Tuning an antibody Fv against a DUF86 protein

The starting design is an antibody Fv modelled against a largely helical surface of a DUF86 domain-containing protein from Spirochaetota. All structures here, and the binding outcomes drawn from them, are computed rather than measured.

Target: MEIIFNKIESIKRCLKRIREEYQDDEKNLFNFTKQDSIILNLQRACELTIDIGNYIIAKNQYETPKTSRDVFEILAQQGVVSKDISVKLQRMVGFRNLAVHDYQELDIEILKSVIQNHLKDFEHYETQILTFIQKQ

Starting design: VH: EVQLVQSGAEVKKPGASVKVSCKASGYDIEDTALYWVRQAPGQGLEWIGEIFQILDFLNFNEKFKSRATLTVDTSTSTAYLELSSLRSEDTAVYYCARSYGLEYWGQGTLVTVSS VL: DIQMTQSPSSLSASVGDRVTITCKASQNLFYGVAWFQQKPGKAPKGLIRSANTLLSGVPSRFSGSGSGTDFTLTISSLQPEDFATYYCQQRFDSNKTFGQGTKVEIK

The predicted pose of the binder on its target:
């Protein structure tokens, strides 16, 4: 229980850092230090969502996931999260895996779109996880 | 062996639409961005737009935003550029290209717009 | 709209020459410039991203420099396969504007 709350607070700090580095100013995305900080915090947020999912799967003795993406599929099948959030986080993990390897080749407009449109998917995940925990 | 194979040359009349296809093989088309560039005969390069299907990302040069549509059909591993309200100045070779990671280009599709 | 002015529009050079192509932007782009090579009848090929980052598989004789408004592509020792047209591209905004091109011809 306290483990999940601590991980959710860590996701919130990652998202806050990303927004602080971007500051709604696309010029900041051309600063290599800020760009590195954004990618690192995005990677960290993704890892934390997987960690929360694995904890819930193990605690509730759900089917063991074969991949990181399976974590979200199992959570949706068990009603922990919506199918919509499962799909969006599976896609974000896929993007994170690409970005970690070659993020300097990333079109800045794609990174901008992730910040503007997809950080909220982490927040929706947090809400659905908290709702699940409160219901037992 | 990543490949991008485009549809064949097209001849269109002014006011018509054209839909150019770009079939990807050797990788999952959802996993990278695809972008479109055109080149009129004897002219330079002009960027049209970009699609990254996994993130629902679309981006357009403002010049084309009202007339261009980019889509991806993941079941056939094919991207499409549709350009409507064609004019003679739209006569060009149209290229698709994979961005992010190793760069690959389609062979080009000549679209000719003439009365 | 961001304007990209390339110079020269064409040049003649010999194998072994040092070739310099410039691209001037109408506003500060920071590092947001790419360079492309295109041979007749072929699709373009990326050379450089972020003003000075050489793409994988591109020979080390190619280099990029500059930031802000003034950018340069340099070929340190021109090879027979380098006779082509070269384009800069701004990647700062959604328009991704190309320069007009520089044709490098054999002397």
């Amino acid at each position: 229980m306290e483990i999940i709350f601590n991980k959710i607070e860590s996701i919130k700090r990652c998202l806050k850092r990303i927004r602080e580095e971007y500051q709604d100013d696309e010029k900041n995305l051309f600063n290599f230090t800020k760009q590195d900080s954004i990618i690192l915090n995005l990677q960290r947020a993704c890892e934390l969502t997987i960690d929360i999912g694995n904890y819930i799967i193990a605690k509730n003795q759900y089917e063991t996931p074969k991949t990181s993406r399976d974590v979200f599929e199992i959570l949706a099948q068990q009603g922990v999260v919506s199918k919509d959030i499962s799909v969006k986080l599976q896609r974000m993990v896929g993007f994170r895996n690409l970005a970690v390897h070659d993020y300097q080749e990333l079109d800045i407009e794609i990174l901008k779109s992730v910040i503007q449109n997809h950080l909220k998917d982490f927040e929706h995940y947090e809400t659905q996880i908290l709702t699940f925990i409160q219901k037992q | 062996e990543v490949q991008l194979v485009q549809s064949g040359a097209e001849v269109k009349k002014p006011g018509a639409s054209v839909k150019v296809s770009c079939k990807a093989s050797g990788y999952d088309i959802e996993d990278t961005a695809l972008y479109w560039v055109r080149q009129a005969p004897g002219q330079g390069l002009e960027w049209i737009g970009e699609i990254f299907q996994i993130l629902d990302f679309l981006n357009f040069n403002e010049k084309f935003k009202s007339r261009a549509t980019l889509t991806v059909d993941t079941s056939t591993s094919t991207a499409y550029l549709e350009l409507s309200s064609l004019r003679s100045e739209d006569t060009a070779v149209y290229y698709c290209a994979r961005s992010y990671g190793l760069e690959y280009w389609g062979q080009g599709t000549l679209v000719t717009v003439s009365s | 709209d961001i304007q990209m002015t390339q110079s020269p529009s064409s040049l003649s050079a010999s194998v072994g020459d040092r070739v310099t192509i410039t691209c001037k932007a109408s506003q500060n782009l920071f590092y947001g410039v790419a360079w492309f090579q295109q041979k007749p009848g072929k699709a373009p090929k990326g050379l450089i991203r972020s003003a000075n980052t050489l793409l994988s598989g591109v020979p080390s004789r190619f280099s990029g420099s500059g930031s802000g408004t003034d950018f340069t592509l340099t070929i340190s020792s021109l090879q027979p396969e380098d006779f082509a047209t070269y384009y800069c591209q701004q990647r700062f905004d959604s328009n991704k504007t190309f320069g007009q091109g520089t044709k490098v011809e054999i002397k």

Numbering runs sequentially along each chain, and binder residues are marked heavy or light. In CDR-H2, heavy Phe52 rests on target Phe95, Leu98 and Ile110, while heavy Asp56 pairs with target Arg91. Light-chain aromatics cover target Phe30 and Phe32, and light Arg91 and Lys96 form salt bridges with target Asp107. Each mutant is built on, and compared with, the best design so far, called the template.

The first mutant carries asparagine in place of both heavy Asp31 (CDR-H1) and heavy Tyr100 (CDR-H3), and its predicted affinity holds steady. Heavy Asn31 settles against target Leu98, but heavy Asn100 gives up the tyrosine's packing and its hydrogen bonds to the backbone of target Leu98 and Asp102. Gain and loss may cancel. The template stays.

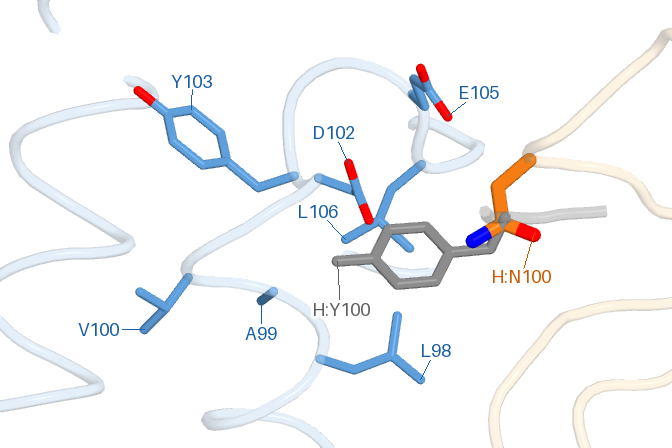
Asparagine (orange) in place of heavy Tyr100 (gray), with target residues in blue, including Leu98, Asp102, Glu105 and Leu106. The close-ups each come from a single predicted structure, whose polar contacts are dashed; the text goes by what most predictions agree on, which may be fewer bonds.

With asparagine in place of heavy Asp31 and leucine in place of heavy Ile54 (CDR-H2), predicted binding is enhanced. Heavy Asn31 again meets target Leu98. Isoleucine reaches only target Arg91, whereas leucine, branching farther from the backbone, also reaches target Gly94 and Phe95. Better packing plausibly explains the gain, though neither mutation is tested alone. Heavy Tyr100 meanwhile loses its hydrogen bonds to the target backbone. This mutant becomes the template.

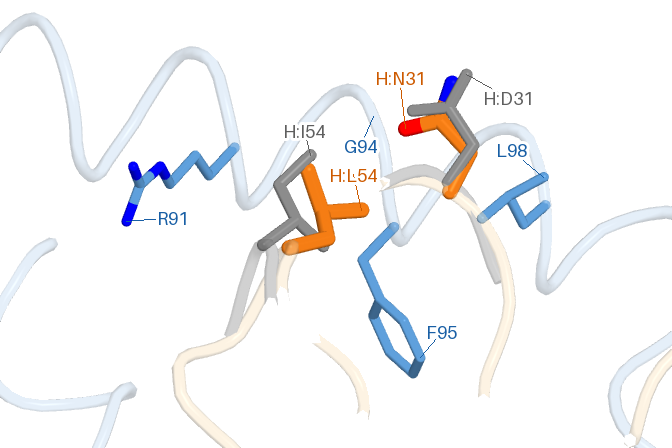
Leucine in place of heavy Ile54 and asparagine in place of heavy Asp31, with target Arg91, Gly94, Phe95 and Leu98.

If phenylalanine is put in place of heavy Asp56 and aspartate in place of heavy Gly101 (CDR-H3), the target is expected to find the binder a looser partner. The ring lies against target Arg91 but cannot keep the salt bridge, and heavy Asp101 loses glycine's faint contact with target Glu105. Either mutation could be responsible, and a new bridge from heavy Glu30 to target Arg91 apparently fails to compensate.

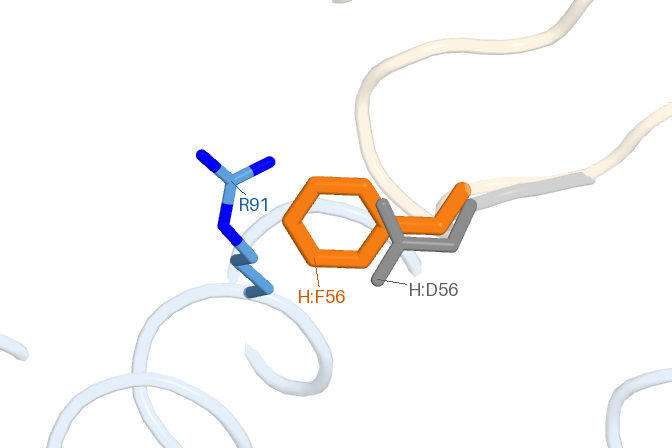
Phenylalanine in place of heavy Asp56, with target Arg91.

Serine in place of light Lys96 (CDR-L3) greatly weakens predicted binding. Lysine forms a salt bridge with target Asp107, while the short, neutral serine makes no lasting contact. Positive charge may be especially useful here because heavy Glu50 puts a negative charge near that same aspartate.

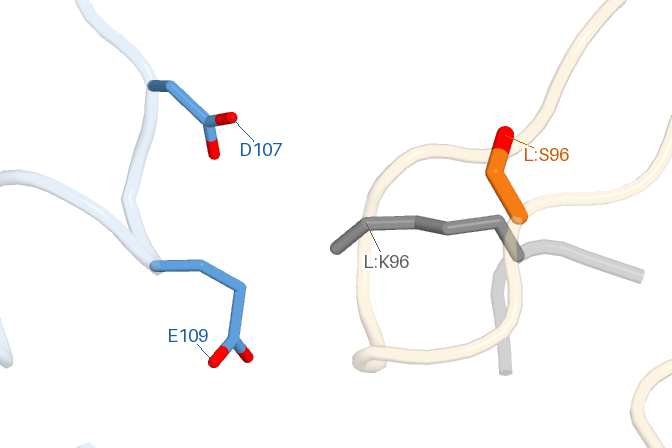
Serine in place of light Lys96, with target Asp107 and Glu109.

The complex with aspartate in place of heavy Leu54 and isoleucine in place of light Gly32 (CDR-L1) is predicted to be far looser than the template's. Heavy Asp54 gains a salt bridge to target Arg91, but heavy Asp56 loses its own, and leucine's packing on target Gly94 and Phe95 disappears. Light Ile32 presses on target Phe30, which glycine only grazes, while light Phe30 leaves target Lys27. Lost hydrophobic cover, light-chain crowding or both may be to blame.

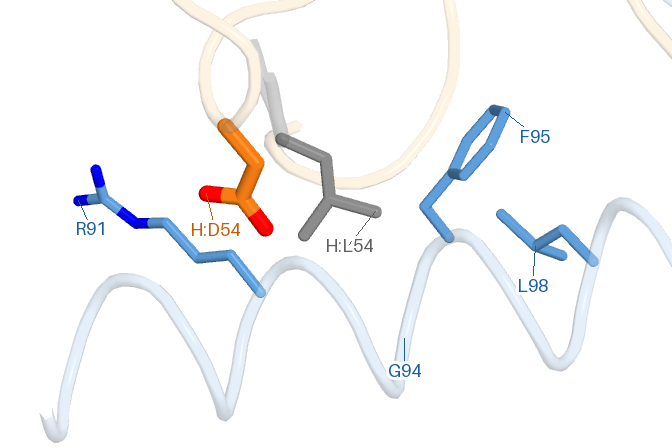
Aspartate in place of heavy Leu54, with target Arg91, Gly94, Phe95 and Leu98.

The mutant bearing glycine in place of heavy Ala33 (CDR-H1) and tyrosine in place of light Leu29 (CDR-L1) underperforms the template in the prediction. The old residues skim target Ile110 and Phe30, respectively, and the new ones hold no steady contact. Other binder residues lose contacts with target Lys27, Gln104 and Leu106, suggesting an indirect effect on loop shape.

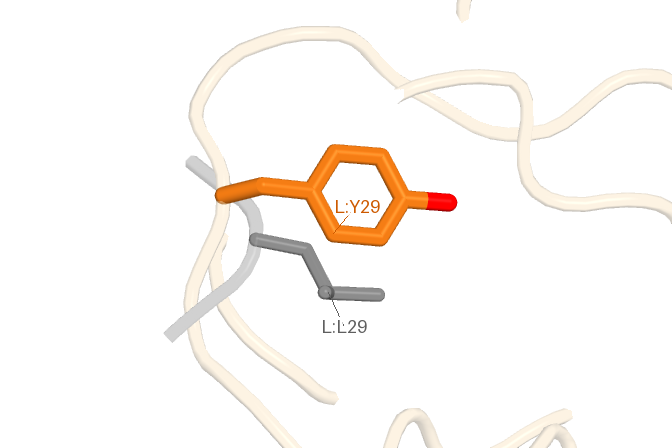
Tyrosine in place of light Leu29, with no target residue near enough to draw.

The next mutant has valine in place of heavy Phe52, and its computed affinity falls sharply. The ring spans target Phe95, Leu98 and Ile110, of which valine reaches only the last. Heavy Leu54 also slips off target Phe95. Valine is hydrophobic but seems too small for this patch.

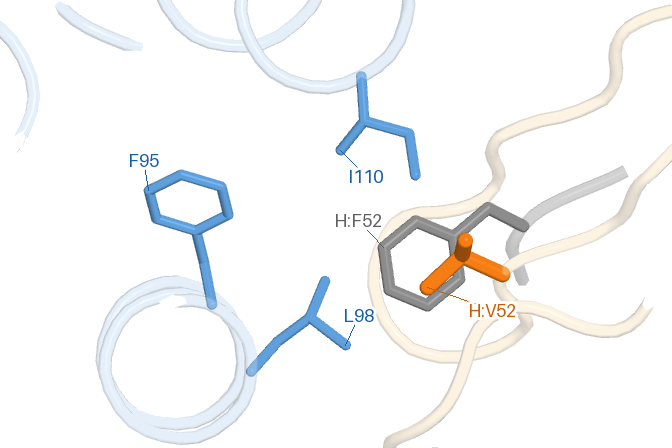
Valine in place of heavy Phe52, with target Phe95, Leu98 and Ile110.

With leucine in place of heavy Phe57 (CDR-H2), predicted binding is greatly reduced. Phenylalanine lies across target Glu109, Ile110 and Ser113. The mutant cannot be placed reliably on the target, so its contacts are unknown, but a broad, flat ring may be needed here.

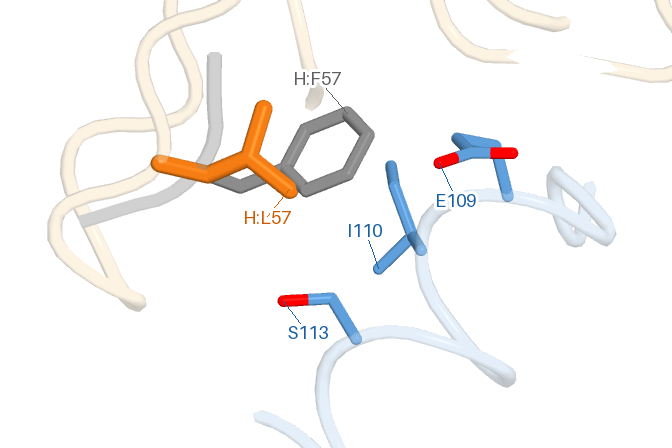
Leucine in place of heavy Phe57, with target Glu109, Ile110 and Ser113.

If asparagine alone is put in place of heavy Tyr100, the target is expected to find the binder a tighter partner. Packing shifts from target Leu106 to Glu105, whose charged side chain may suit a small polar neighbour. The first mutant includes this mutation without a net gain. In the present template, however, the tyrosine has already lost its hydrogen bonds, so replacing it may cost less. This mutant becomes the template.

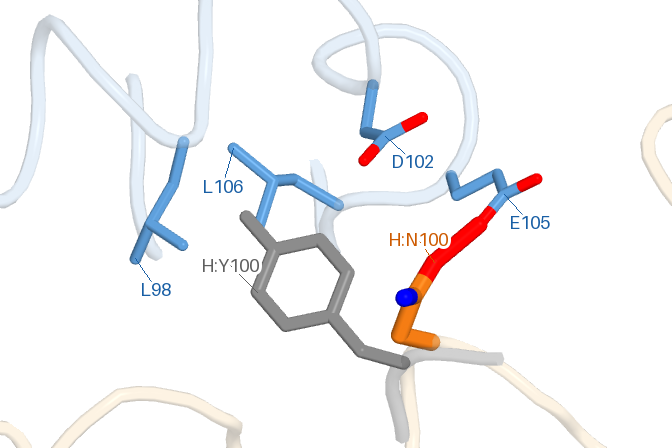
Asparagine in place of heavy Tyr100, with target Leu98, Asp102, Glu105 and Leu106.

The complex with leucine in place of light Phe92 and serine in place of light Asp93, both in CDR-L3, is modelled as looser than the template's. Before and after, the first position rests on target Phe30 and the second brushes target Glu109. The contacts do not explain the decline, though ring against ring may be the better fit.

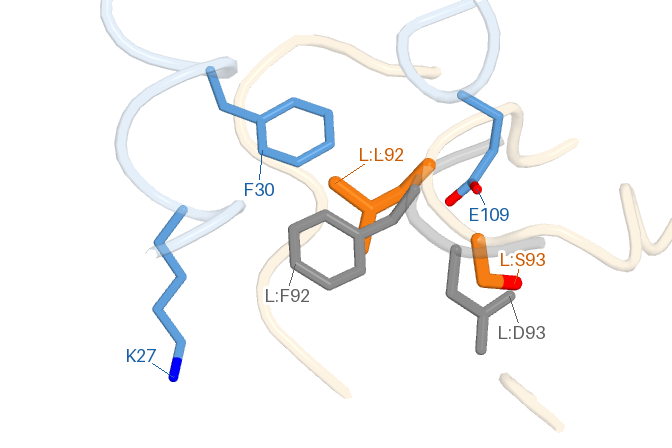
Leucine in place of light Phe92 and serine in place of light Asp93, with target Lys27, Phe30 and Glu109.

The mutant bearing tryptophan in place of light Asp93 is predicted to underperform the template by a wide margin. The large ring only grazes target Glu26 and Glu109, while light Tyr31 loses its packing on target Phe30 and its hydrogen bond to target Gln35. The added bulk probably disturbs the neighbouring loop.

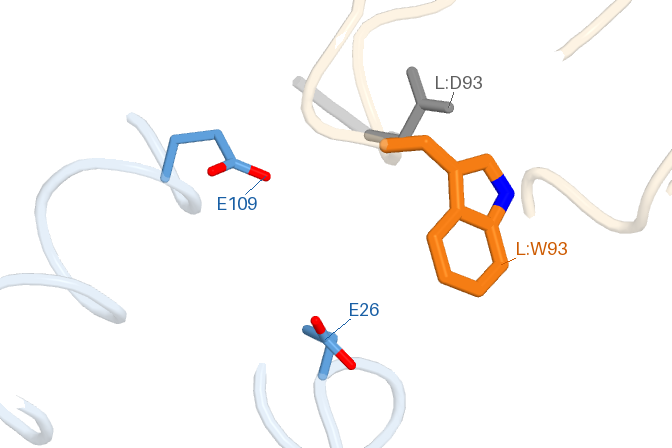
Tryptophan in place of light Asp93, with target Glu26 and Glu109.

Another mutant has histidine in place of heavy Phe52, and its predicted affinity drops steeply. No dependable model of the complex emerges to compare with phenylalanine's hold on target Phe95, Leu98 and Ile110. Histidine is aromatic but smaller and more polar; taken with valine, it suggests that this patch needs both size and hydrophobicity.

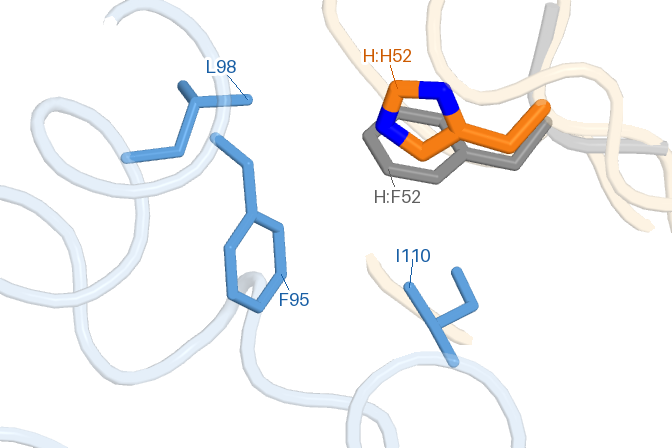
Histidine in place of heavy Phe52, with target Phe95, Leu98 and Ile110.

Lysine in place of light Arg49, a framework residue, weakens computed binding. Arginine lies against target Glu105 and forms a salt bridge with it, whereas lysine merely brushes target Gln104. Since the charge is unchanged, arginine's reach and broad guanidinium group probably matter.

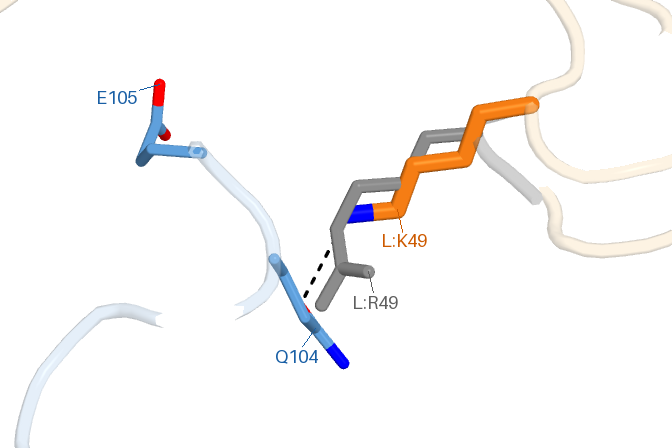
Lysine in place of light Arg49, with target Gln104 and Glu105.

The complex with alanine in place of light Gly32 and glycine in place of light Asp93 is predicted to be tighter than the template's. Alanine's methyl group firms up the contact with target Phe30, with less bulk than the earlier isoleucine. Light Gly93 still only skims target Glu109 but removes a negative charge near it. Either mutation may supply the gain, which comes even as heavy Asn31 loses its packing on target Leu98. Both are kept.

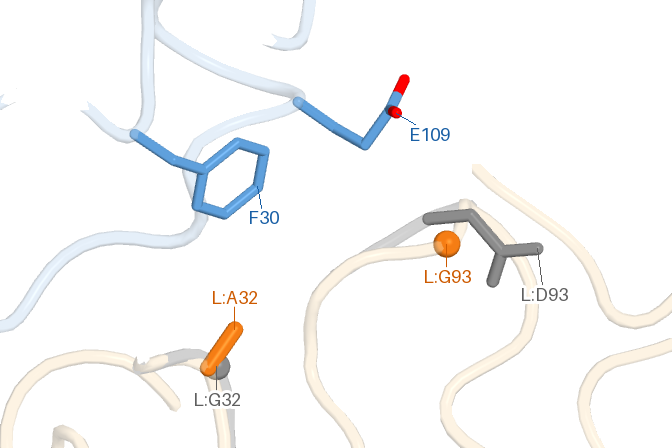
Alanine in place of light Gly32 and glycine in place of light Asp93, with target Phe30 and Glu109.

This mutant is the best design overall, combining heavy Asn31, Leu54 and Asn100 with light Ala32 and Gly93. Its interface is modelled with confidence, and it is predicted to bind far better than the starting design.

Final design: VH: EVQLVQSGAEVKKPGASVKVSCKASGYDIENTALYWVRQAPGQGLEWIGEIFQLLDFLNFNEKFKSRATLTVDTSTSTAYLELSSLRSEDTAVYYCARSNGLEYWGQGTLVTVSS VL: DIQMTQSPSSLSASVGDRVTITCKASQNLFYAVAWFQQKPGKAPKGLIRSANTLLSGVPSRFSGSGSGTDFTLTISSLQPEDFATYYCQQRFGSNKTFGQGTKVEIK

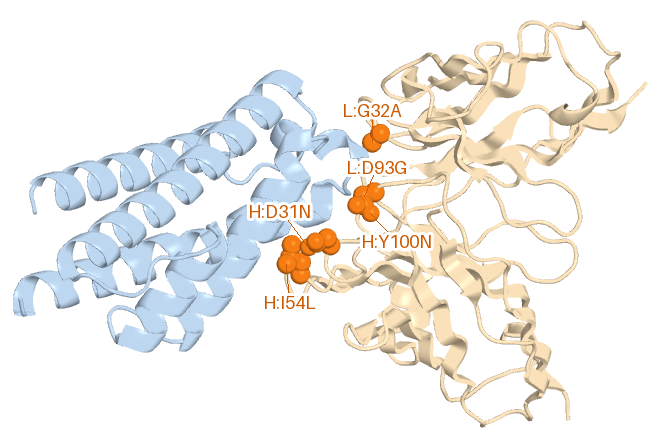
The final complex, with the target pale blue, the binder pale orange and side chains that differ from the start as orange spheres.

Against this target, the predictions favor a hydrophobic CDR-H2, with phenylalanine at heavy 52 and 57 and leucine at heavy 54, covering the surface around target Phe95 and Ile110. They favor positive partners for the target's acids: light Lys96 for Asp107 and light Arg49 beside Glu105. Once heavy Asn31 and Leu54 are present, asparagine is preferred to tyrosine at heavy 100. Less certainly, because the evidence comes from paired mutations, they favor heavy Asp56 opposite target Arg91, light Ala32 and Phe92 against target Phe30, and glycine at light 93. They argue against shrinking the CDR-H2 rings or making them polar, giving up salt bridges, adding bulk at light 93 and, tentatively, placing a negative charge at heavy 54.